Target, a cytochrome c domain-containing protein from Gammaproteobacteria: MMKKKMHYLLLGLAVLFPATALAAPTGQALAFTCAGCHGTDGSSVGPSSPSIAGMDPEVFIDAMQGYKFDERNSTIMNRIAKGYSEEQIKSMAWFFAKQPLKLMPQKHDAAMAKLGARLHDEHCEKCHEDGGKPGDAGTLAGQWMPYLHYTMDDFIDGRREYPRKMKRKVDAAIEAEGDRAIPALIHYYGSQH

Starting binder, a 120-residue nanobody: QLQLVESGGGLVQAGGSLRLSCTASGRPRPMGWFRQGPGKEREFVARILGSSGRSYYADSVKGRFTISRDNAKNTLYLQMNSLKSEDTAVYYCAAAKFLYVDVEEDFDSWGKGTRVTVSS

Structure prediction before any mutation:
């Protein structure tokens, strides 16, 4: 009789301490899981991992949800994104949106950057405003050039879908300058610091 | 396979209110409301971006209509106040594949519409 009372008491105490009492991690704490590739505050040291500091929070959320739902392919971000809830993704988005984007100089060709500036102004500026600084169309200005290169290859080769409106503008830039159009744009964006 | 189902249309007197609903399948996407009045082209009414709730309105409805979204139910709403006879139309729910949306052509999925009639 005493052993049965002791067992019920111990089981009763275990039930009184539910695991649901744990506090949710902060956006900052969650963001530290990104630091190995994207930098501590979202300013990546490159070369293939993009900077995400200062990113528009809706752009961040849409990208992460695209990875999570396998609508946007990646080497590893799909698996990473599936590990976070919608609320956790929102929390990280607001943390990174408040981080200053710290850019490192990138080697670039000045003549190509001048050509890219003209192509950007003629074909891209309407949506990628302010020279492609962080906005509701993403972040281009100062982004790592290898990342921009791989991203454009994915779009052009059909591995990543992009809006018909953007496709028309990219095609127009290529029509104007041929094989050097995309490299010129990338040199322009990489020259921003 | 994005499915969009509108509801909440009906007959209402001028000055009255209606609330339209649109239930969507899948993850949260940029969504909007369009309308087509008798003998008119379909026109933009309002749009909302996914999780942030940023919203944009046609000038003709600004201050009278409010777009909102319940992400847990994946349901888009249009609260229509101070209705006028010119608001009579079939109202369509629409969703976009991509985050940046500006014009009707940017929306890839469409509901069948719900009719709103505003009597004077």
């Amino acid at each position: 009789m005493m052993k049965k009372k002791m067992h019920y008491l111990l089981l009763g105490l275990a039930v009184l301490f539910p695991a649901t009492a744990l506090a949710a991690p902060t956006g900052q704490a969650l963001a530290f899981t990104c630091a190995g590739c994207h930098g501590t505050d979202g300013s990546s040291v490159g070369p293939s991992s993009p900077s995400i500091a200062g990113m528009d929070p809706e752009v961040f959320i849409d990208a992460m949800q695209g990875y999570k739902f396998d609508e946007r392919n990646s080497t590893i971000m799909n698996r990473i994104a599936k590990g976070y809830s919608e609320e956790q993704i929102k929390s990280m988005a607001w943390f990174f949106a408040k981080q200053p984007l710290k850019l490192m100089p990138q080697k670039h060709d000045a003549a190509m950057a001048k050509l890219g500036a003209r192509l950007h102004d003629e074909h891209c500026e309407k949506c990628h405003e302010d020279g492609g600084k962080p906005g509701d169309a993403g972040t281009l200005a100062g982004q790592w050039m290898p990342y921009l290169h791989y991203t454009m290859d994915d779009f052009i080769d059909g591995r990543r879908e992009y809006p018909r409106k953007m496709k028309r503008k990219v095609d127009a830039a290529i029509e104007a300058e041929g094989d050097r159009a995309i490299p010129a744009l990338i040199h322009y964006y990489g020259s921003q610091h | 396979q994005l499915q969009l189902v509108e509801s909440g249309g009906g007959l209402v007197q001028a000055g009255g209110s209606l609330r339209l609903s649109c239930t969507a399948s899948g993850r949260p996407r940029p969504m909007g409301w369009f309308r087509q009045g008798p003998g008119k082209e379909r026109e933009f009414v309002a749009r909302i971006l996914g999780s942030s709730g940023r919203s944009y309105y046609a000038d003709s409805v600004k201050g009278r209509f409010t777009i909102s979204r319940d992400n847990a139910k994946n349901t888009l709403y249009l609260q229509m106040n101070s209705l006028k006879s010119e608001d009579t139309a079939v109202y369509y729910c629409a969703a976009a594949k991509f985050l940046y949306v500006d014009v009707e052509e940017d929306f890839d999925s469409w509901g069948k519409g719900t009719r709103v009639t505003v009597s004077s």

One part of the target site is acidic, with helical Glu58 and Asp62 and loop residue Glu71 lying among Val59, Gln65 and Phe69. Another runs from a loop at Glu161, Tyr162 and Pro163 into a basic helical stretch bearing Arg164, Lys165 and Arg168. Numbering is sequential along each chain and follows no antibody scheme.

All structures and changes in binding are computed, not measured. Each variant mutates the parent, the best binder so far, and is compared with it.

## L99G

Binder Leu99 rests against target Glu58, Val59 and Asp62. With L99G, the binder likely ranks far below the parent. No reliable complex emerges, so the new contacts are unknown. Glycine has no side chain to cover this helix, and its flexibility may also loosen the binding loop.

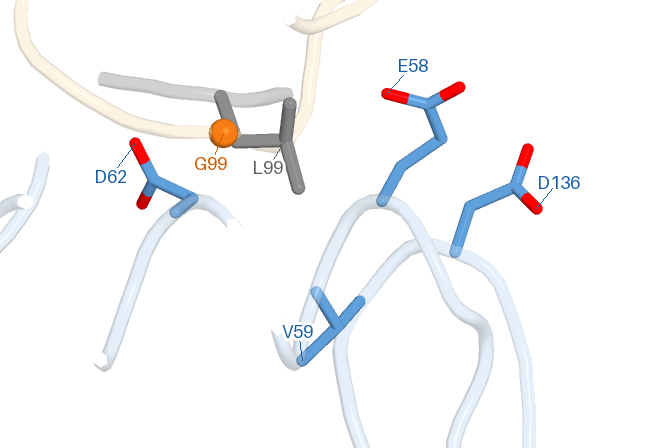
L99G, with the old side chain in gray, the new residue in orange, and target Glu58, Val59, Asp62 and Asp136 in blue. Each close-up shows one of several predicted models, with close polar atoms joined by dashes; a bond that most other predictions lack is treated as absent in the text.

## G50P

Binder Gly50 only grazes target Glu58. Per the model, G50P probably enhances recognition of the target, and it is carried forward. Pro50 now lies against Glu58, while binder Ser52 loses its packing there and binder Lys97 gains packing against target Glu161. Proline may both add contact surface and steady the neighboring backbone, which hydrogen-bonds to Glu58.

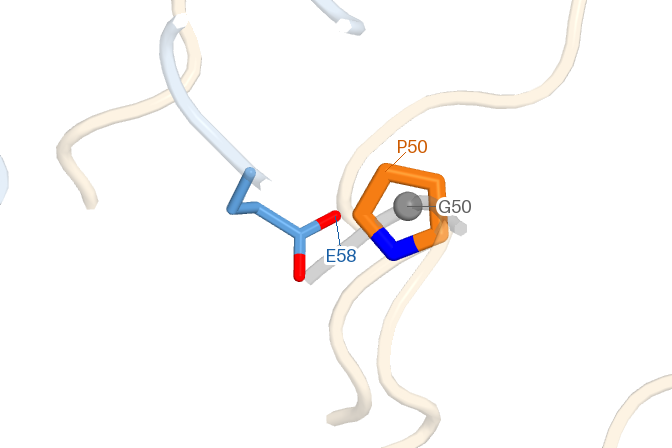
G50P beside target Glu58.

## P50R

P50R replaces the proline lying against target Glu58. The complex is expected to form far less readily, and the binder cannot be placed with confidence. Although arginine complements glutamate in charge, its long side chain may not fit where a compact ring does.

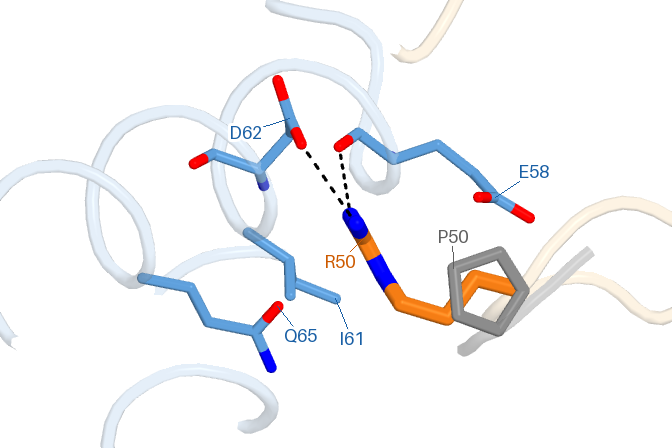
P50R with target Glu58, Ile61, Asp62 and Gln65.

## D106W

Binder Asp106 forms a salt bridge with target Lys165. In the computational screen, D106W is predicted to weaken binding greatly. Trp106 finds no lasting partner, and binder Tyr100 loses contact with target Cys127. The likely cost is the removal of a negative charge facing the basic helix.

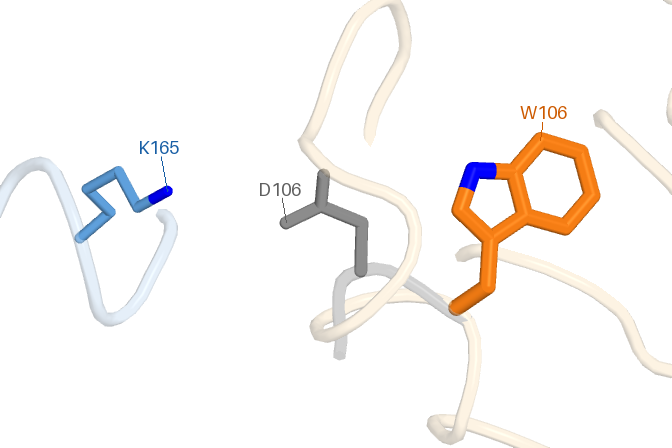
D106W with target Lys165.

## R27K and L99F

Binder Arg27 forms salt bridges with target Asp62 and Glu71 and lies along Gln65, Phe69 and Glu71. Binder Leu99 covers target Glu58, Val59 and Asp62. Predicted affinity for R27K with L99F is severely compromised. No dependable binding geometry results, and neither mutation can be blamed alone. Preserving charge at one position and hydrophobicity at the other is apparently not enough.

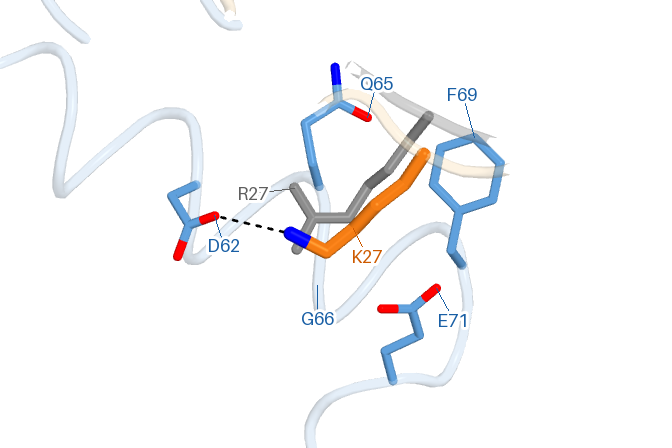
R27K with target Asp62, Gln65, Phe69 and Glu71.

## R27Y

R27Y replaces the arginine that bridges target Asp62 and Glu71. In terms of modelled binding, it is a step backward from the parent. Tyr27 touches target Phe69 and Glu71 but forms neither salt bridge, which probably explains the decline.

Elsewhere, the bridges from binder Arg29 to target Glu71 and binder Asp106 to target Lys165 disappear. New contacts from binder Arg54, Val101 and Glu105 to target Asp136, Pro163 and Arg164, respectively, do not appear to compensate.

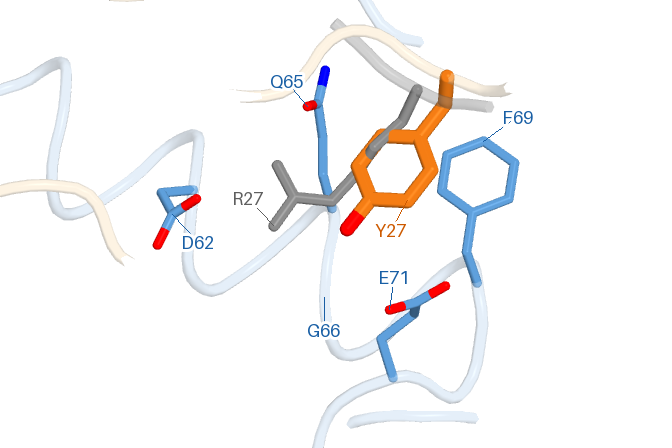
R27Y with target Asp62, Gln65, Phe69 and Glu71.

## F98W

Binder Phe98 lies across target Glu161, Tyr162 and Pro163. With F98W, the binder likely ranks alongside the parent, which is retained. Trp98 touches the same residues, while binder Lys97 loses its packing against Glu161. The target loop seems to accept a larger aromatic ring without rewarding it.

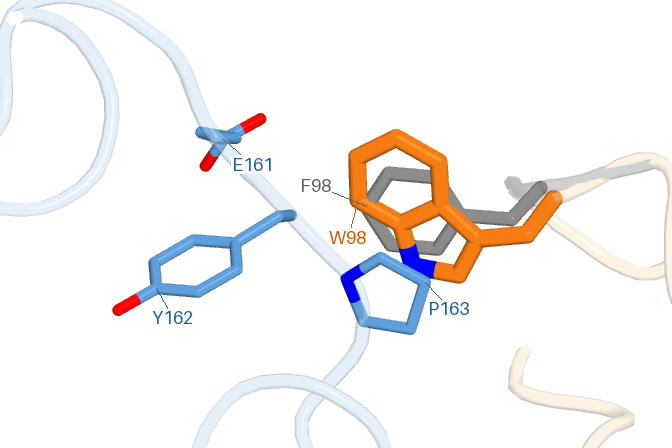
F98W with target Glu161, Tyr162 and Pro163.

## F98P

F98P removes the aromatic ring from that same contact with target Glu161, Tyr162 and Pro163. Per the model, it probably impairs recognition. Pro98 still reaches these residues, but the salt bridges from binder Lys97 to target Glu161 and binder Asp106 to target Lys165 are lost, as is binder Tyr100's contact with target Cys127. Binder Glu105 and Asp106 gain contacts with target Arg164. Proline may reshape the binder's loop at its neighbors' expense.

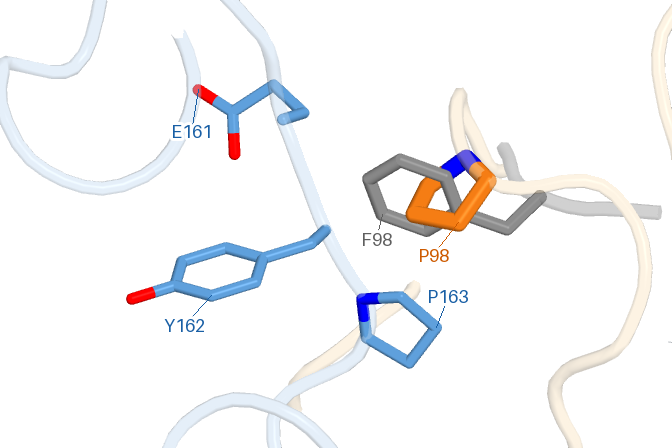
F98P with target Glu161, Tyr162 and Pro163.

## L99Y

L99Y enlarges the side chain that meets target Glu58, Val59 and Asp62. The complex is expected to form much less readily, and no trustworthy arrangement is found. Together with the glycine variant, this suggests a close-fitting space suited to leucine's size and shape.

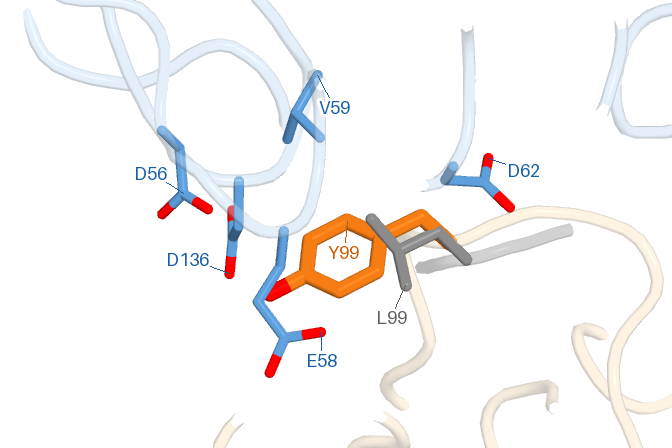
L99Y with target Asp56, Glu58, Val59, Asp62 and Asp136.

## V103E

Binder Val103 has no persistent contact with the target. V103E is predicted to strengthen binding, and it joins G50P in the parent. Glu103 forms a salt bridge with target Lys165, already the partner of binder Asp106. The gain plausibly comes from giving an idle position a charge that complements the basic helix.

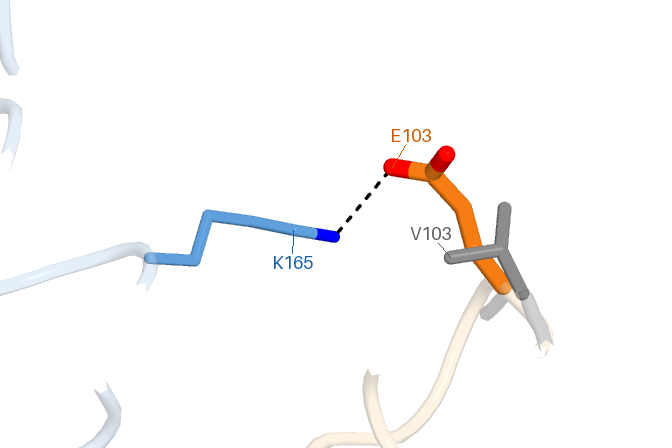
V103E beside target Lys165.

## F98L and Y100D

Binder Phe98 covers target Glu161 through Pro163, and binder Tyr100 meets target Cys127 and Asp136. Computed affinity for F98L with Y100D is compromised. Leu98 no longer reaches target Tyr162, and Asp100 touches only Pro163.

The binder's acidic residues also change partners: Asp102 takes up target Lys165, Glu103 moves to target Arg164, and Glu105 releases target Arg168. Lost aromatic contact and rearranged charge pairs may both contribute, but the mutations' effects cannot be separated.

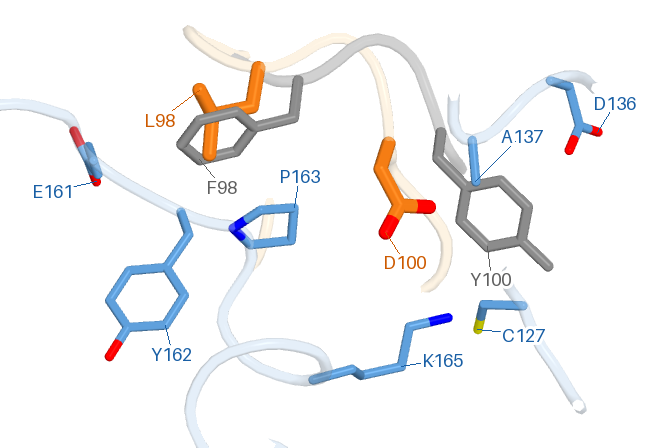
F98L and Y100D with target Cys127, Asp136, Glu161, Tyr162, Pro163 and Lys165.

## R27L

R27L puts a neutral, branched side chain where arginine pairs with target Asp62 and Glu71. In terms of predicted binding, it is a step down from the parent. Leu27 still touches target Phe69 and Glu71 but loses Gln65 and the salt bridges. As with tyrosine, nonpolar contact seems a poor substitute for arginine's charge.

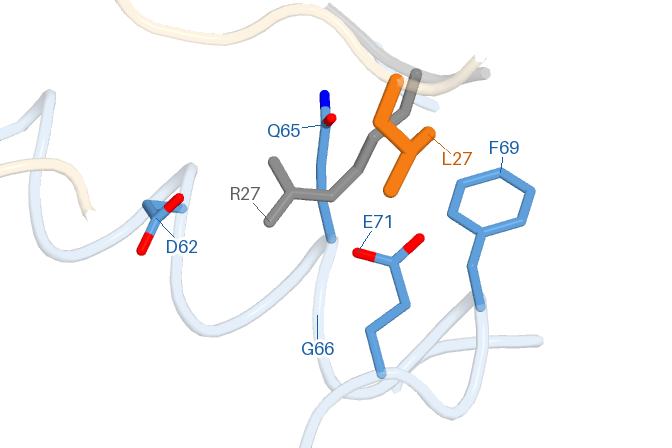
R27L with target Asp62, Gln65, Phe69 and Glu71.

## F98K and E103Y

Binder Phe98 lies on target Glu161 through Pro163, while binder Glu103 pairs with target Lys165. With F98K and E103Y, the binder likely ranks far below the parent. Its placement is too uncertain to assign contacts. The variant gives up an aromatic ring at one position and a negative charge at the other, and either or both could be responsible.

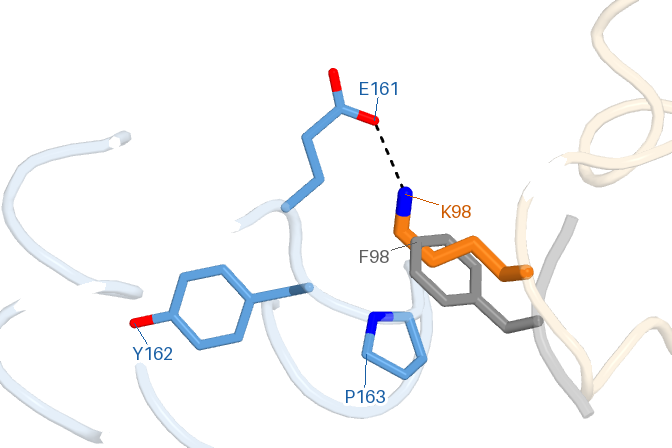
F98K with target Glu161, Tyr162 and Pro163.

## R27W

Binder Arg27 spans target Asp62, Gln65, Phe69 and Glu71. Per the model, R27W probably impairs recognition severely. Trp27 retains only Gln65 and Phe69. Like tyrosine and leucine it forms no salt bridges, and it also loses all contact with Glu71, which may account for the larger penalty.

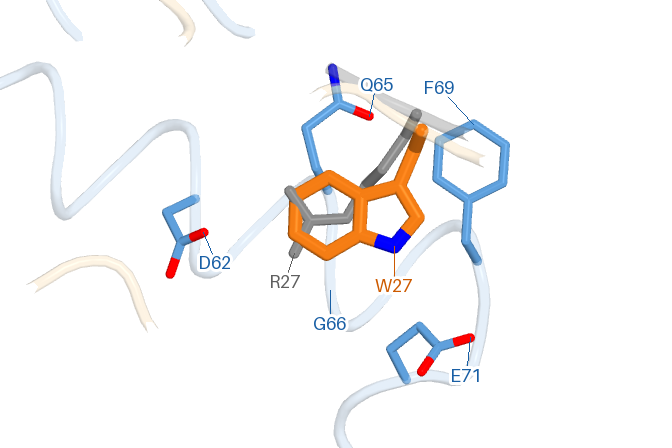
R27W with target Asp62, Gln65, Phe69 and Glu71.

## D106W alongside Glu103

D106W again removes an aspartate paired with target Lys165, now in a parent carrying Glu103. The complex is expected to form less readily. This time Trp106 settles against target Pro163 and Lys165. The penalty is milder than before, perhaps because of these contacts or because binder Glu103 offers Lys165 another acidic partner.

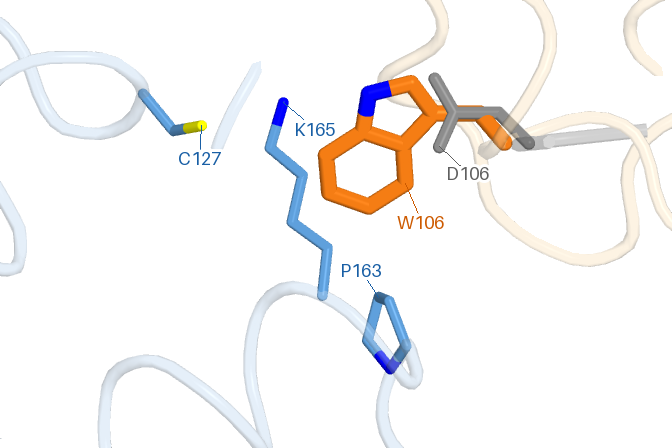
D106W with target Cys127, Pro163 and Lys165.

## S52M and E103D

Binder Ser52 hydrogen-bonds to target Glu58 through both backbone and side chain, and binder Glu103 pairs with target Lys165. S52M with E103D is predicted to strengthen binding, and both enter the parent.

Met52 keeps the backbone bond and nestles against target Pro57, Glu58, Lys90 and Trp94, while Asp103 preserves the salt bridge. Binder Arg54 gains a bridge to target Asp56, and binder Asp106 adds packing against Lys165. Methionine's broader nonpolar contact is a plausible contributor, but neither mutation is tested alone.

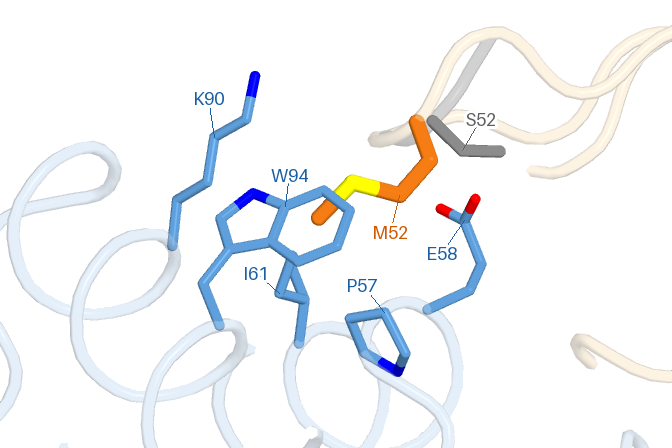
S52M with target Pro57, Glu58, Ile61, Lys90 and Trp94.

## F98H

F98H substitutes a smaller, polar ring for the phenyl group lying on target Glu161, Tyr162 and Pro163. Predicted affinity is essentially unaltered, and the parent keeps Phe98. His98 holds the same contacts and adds a hydrogen bond to the Tyr162 backbone, while binder Asp108 pairs with target Arg164. The cost of stripping water from these polar groups may cancel their benefit.

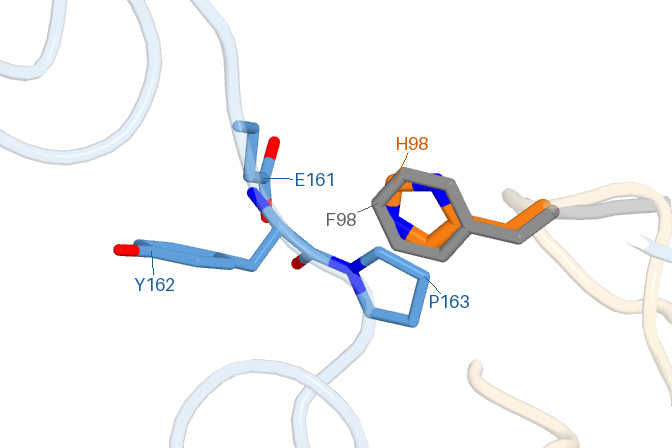
F98H with target Glu161, Tyr162 and Pro163.

## F98M and D108S

Binder Phe98 covers target Glu161 through Pro163, whereas binder Asp108 only brushes target Arg164. In terms of modelled binding, F98M with D108S is a step backward. Met98 keeps the loop contacts, and Ser108 has no stable partner.

Binder Glu105 and Asp106 gain contacts with Arg164 and lose packing against target Lys165, which pairs with binder Asp102. Glu105 also loses its bridge to target Arg168. The missing ring, the missing charge or both may underlie the decline.

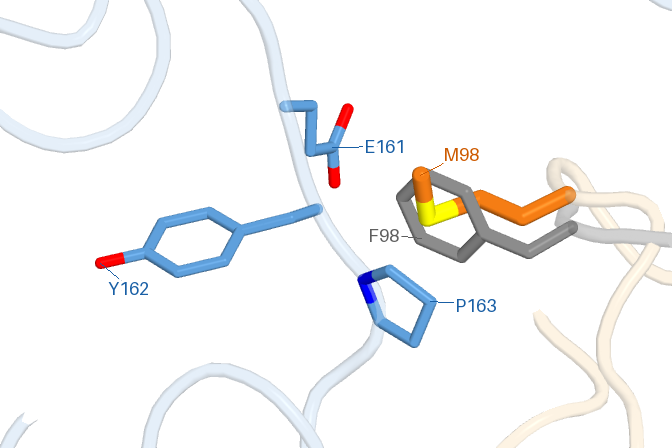
F98M with target Glu161, Tyr162 and Pro163.

## The design and its interface

The best design carries G50P, S52M and V103D, the last reached by way of glutamate. It ranks far above the start in predicted binding, and its interface is modelled with moderate confidence.

Final sequence: QLQLVESGGGLVQAGGSLRLSCTASGRPRPMGWFRQGPGKEREFVARILPSMGRSYYADSVKGRFTISRDNAKNTLYLQMNSLKSEDTAVYYCAAAKFLYVDDEEDFDSWGKGTRVTVSS

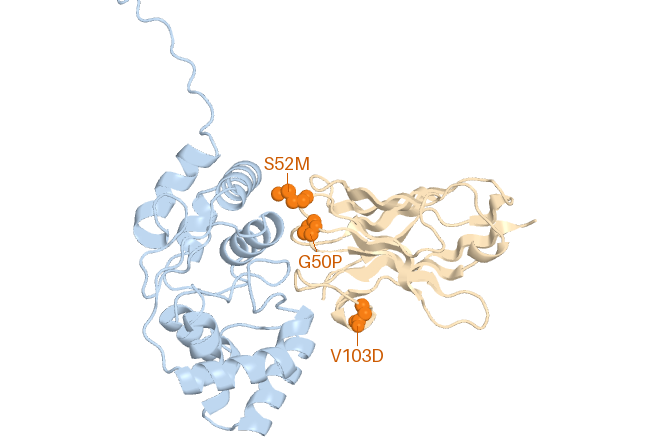
The whole final complex, with the target in pale blue, the binder in pale orange, and side chains that differ from the start as orange spheres.

Against the acidic part of the target, the predictions favor arginine at binder position 27, bridging target Asp62 and Glu71, and leucine at 99, fitted against target Glu58, Val59 and Asp62. They favor a compact proline at 50, next to the binder backbone that bonds to Glu58. Methionine at 52 extends the contact to target Pro57 and Trp94, though its support comes only from a paired mutation.

Against the target's loop and basic helix, they favor an aromatic ring at binder position 98, where phenylalanine, tryptophan and histidine serve about equally, and acidic side chains at 103 and 106 facing target Lys165. Binder Tyr100 and Glu105 also make contacts, but their individual worth is untested.

The predictions argue against neutral replacements for binder Arg27, glycine or tyrosine at 99, arginine at 50, proline at 98 and tryptophan at 106. Overall, they favor a binder that matches each charged region with the opposite charge and fills the surface between with side chains of the proper size.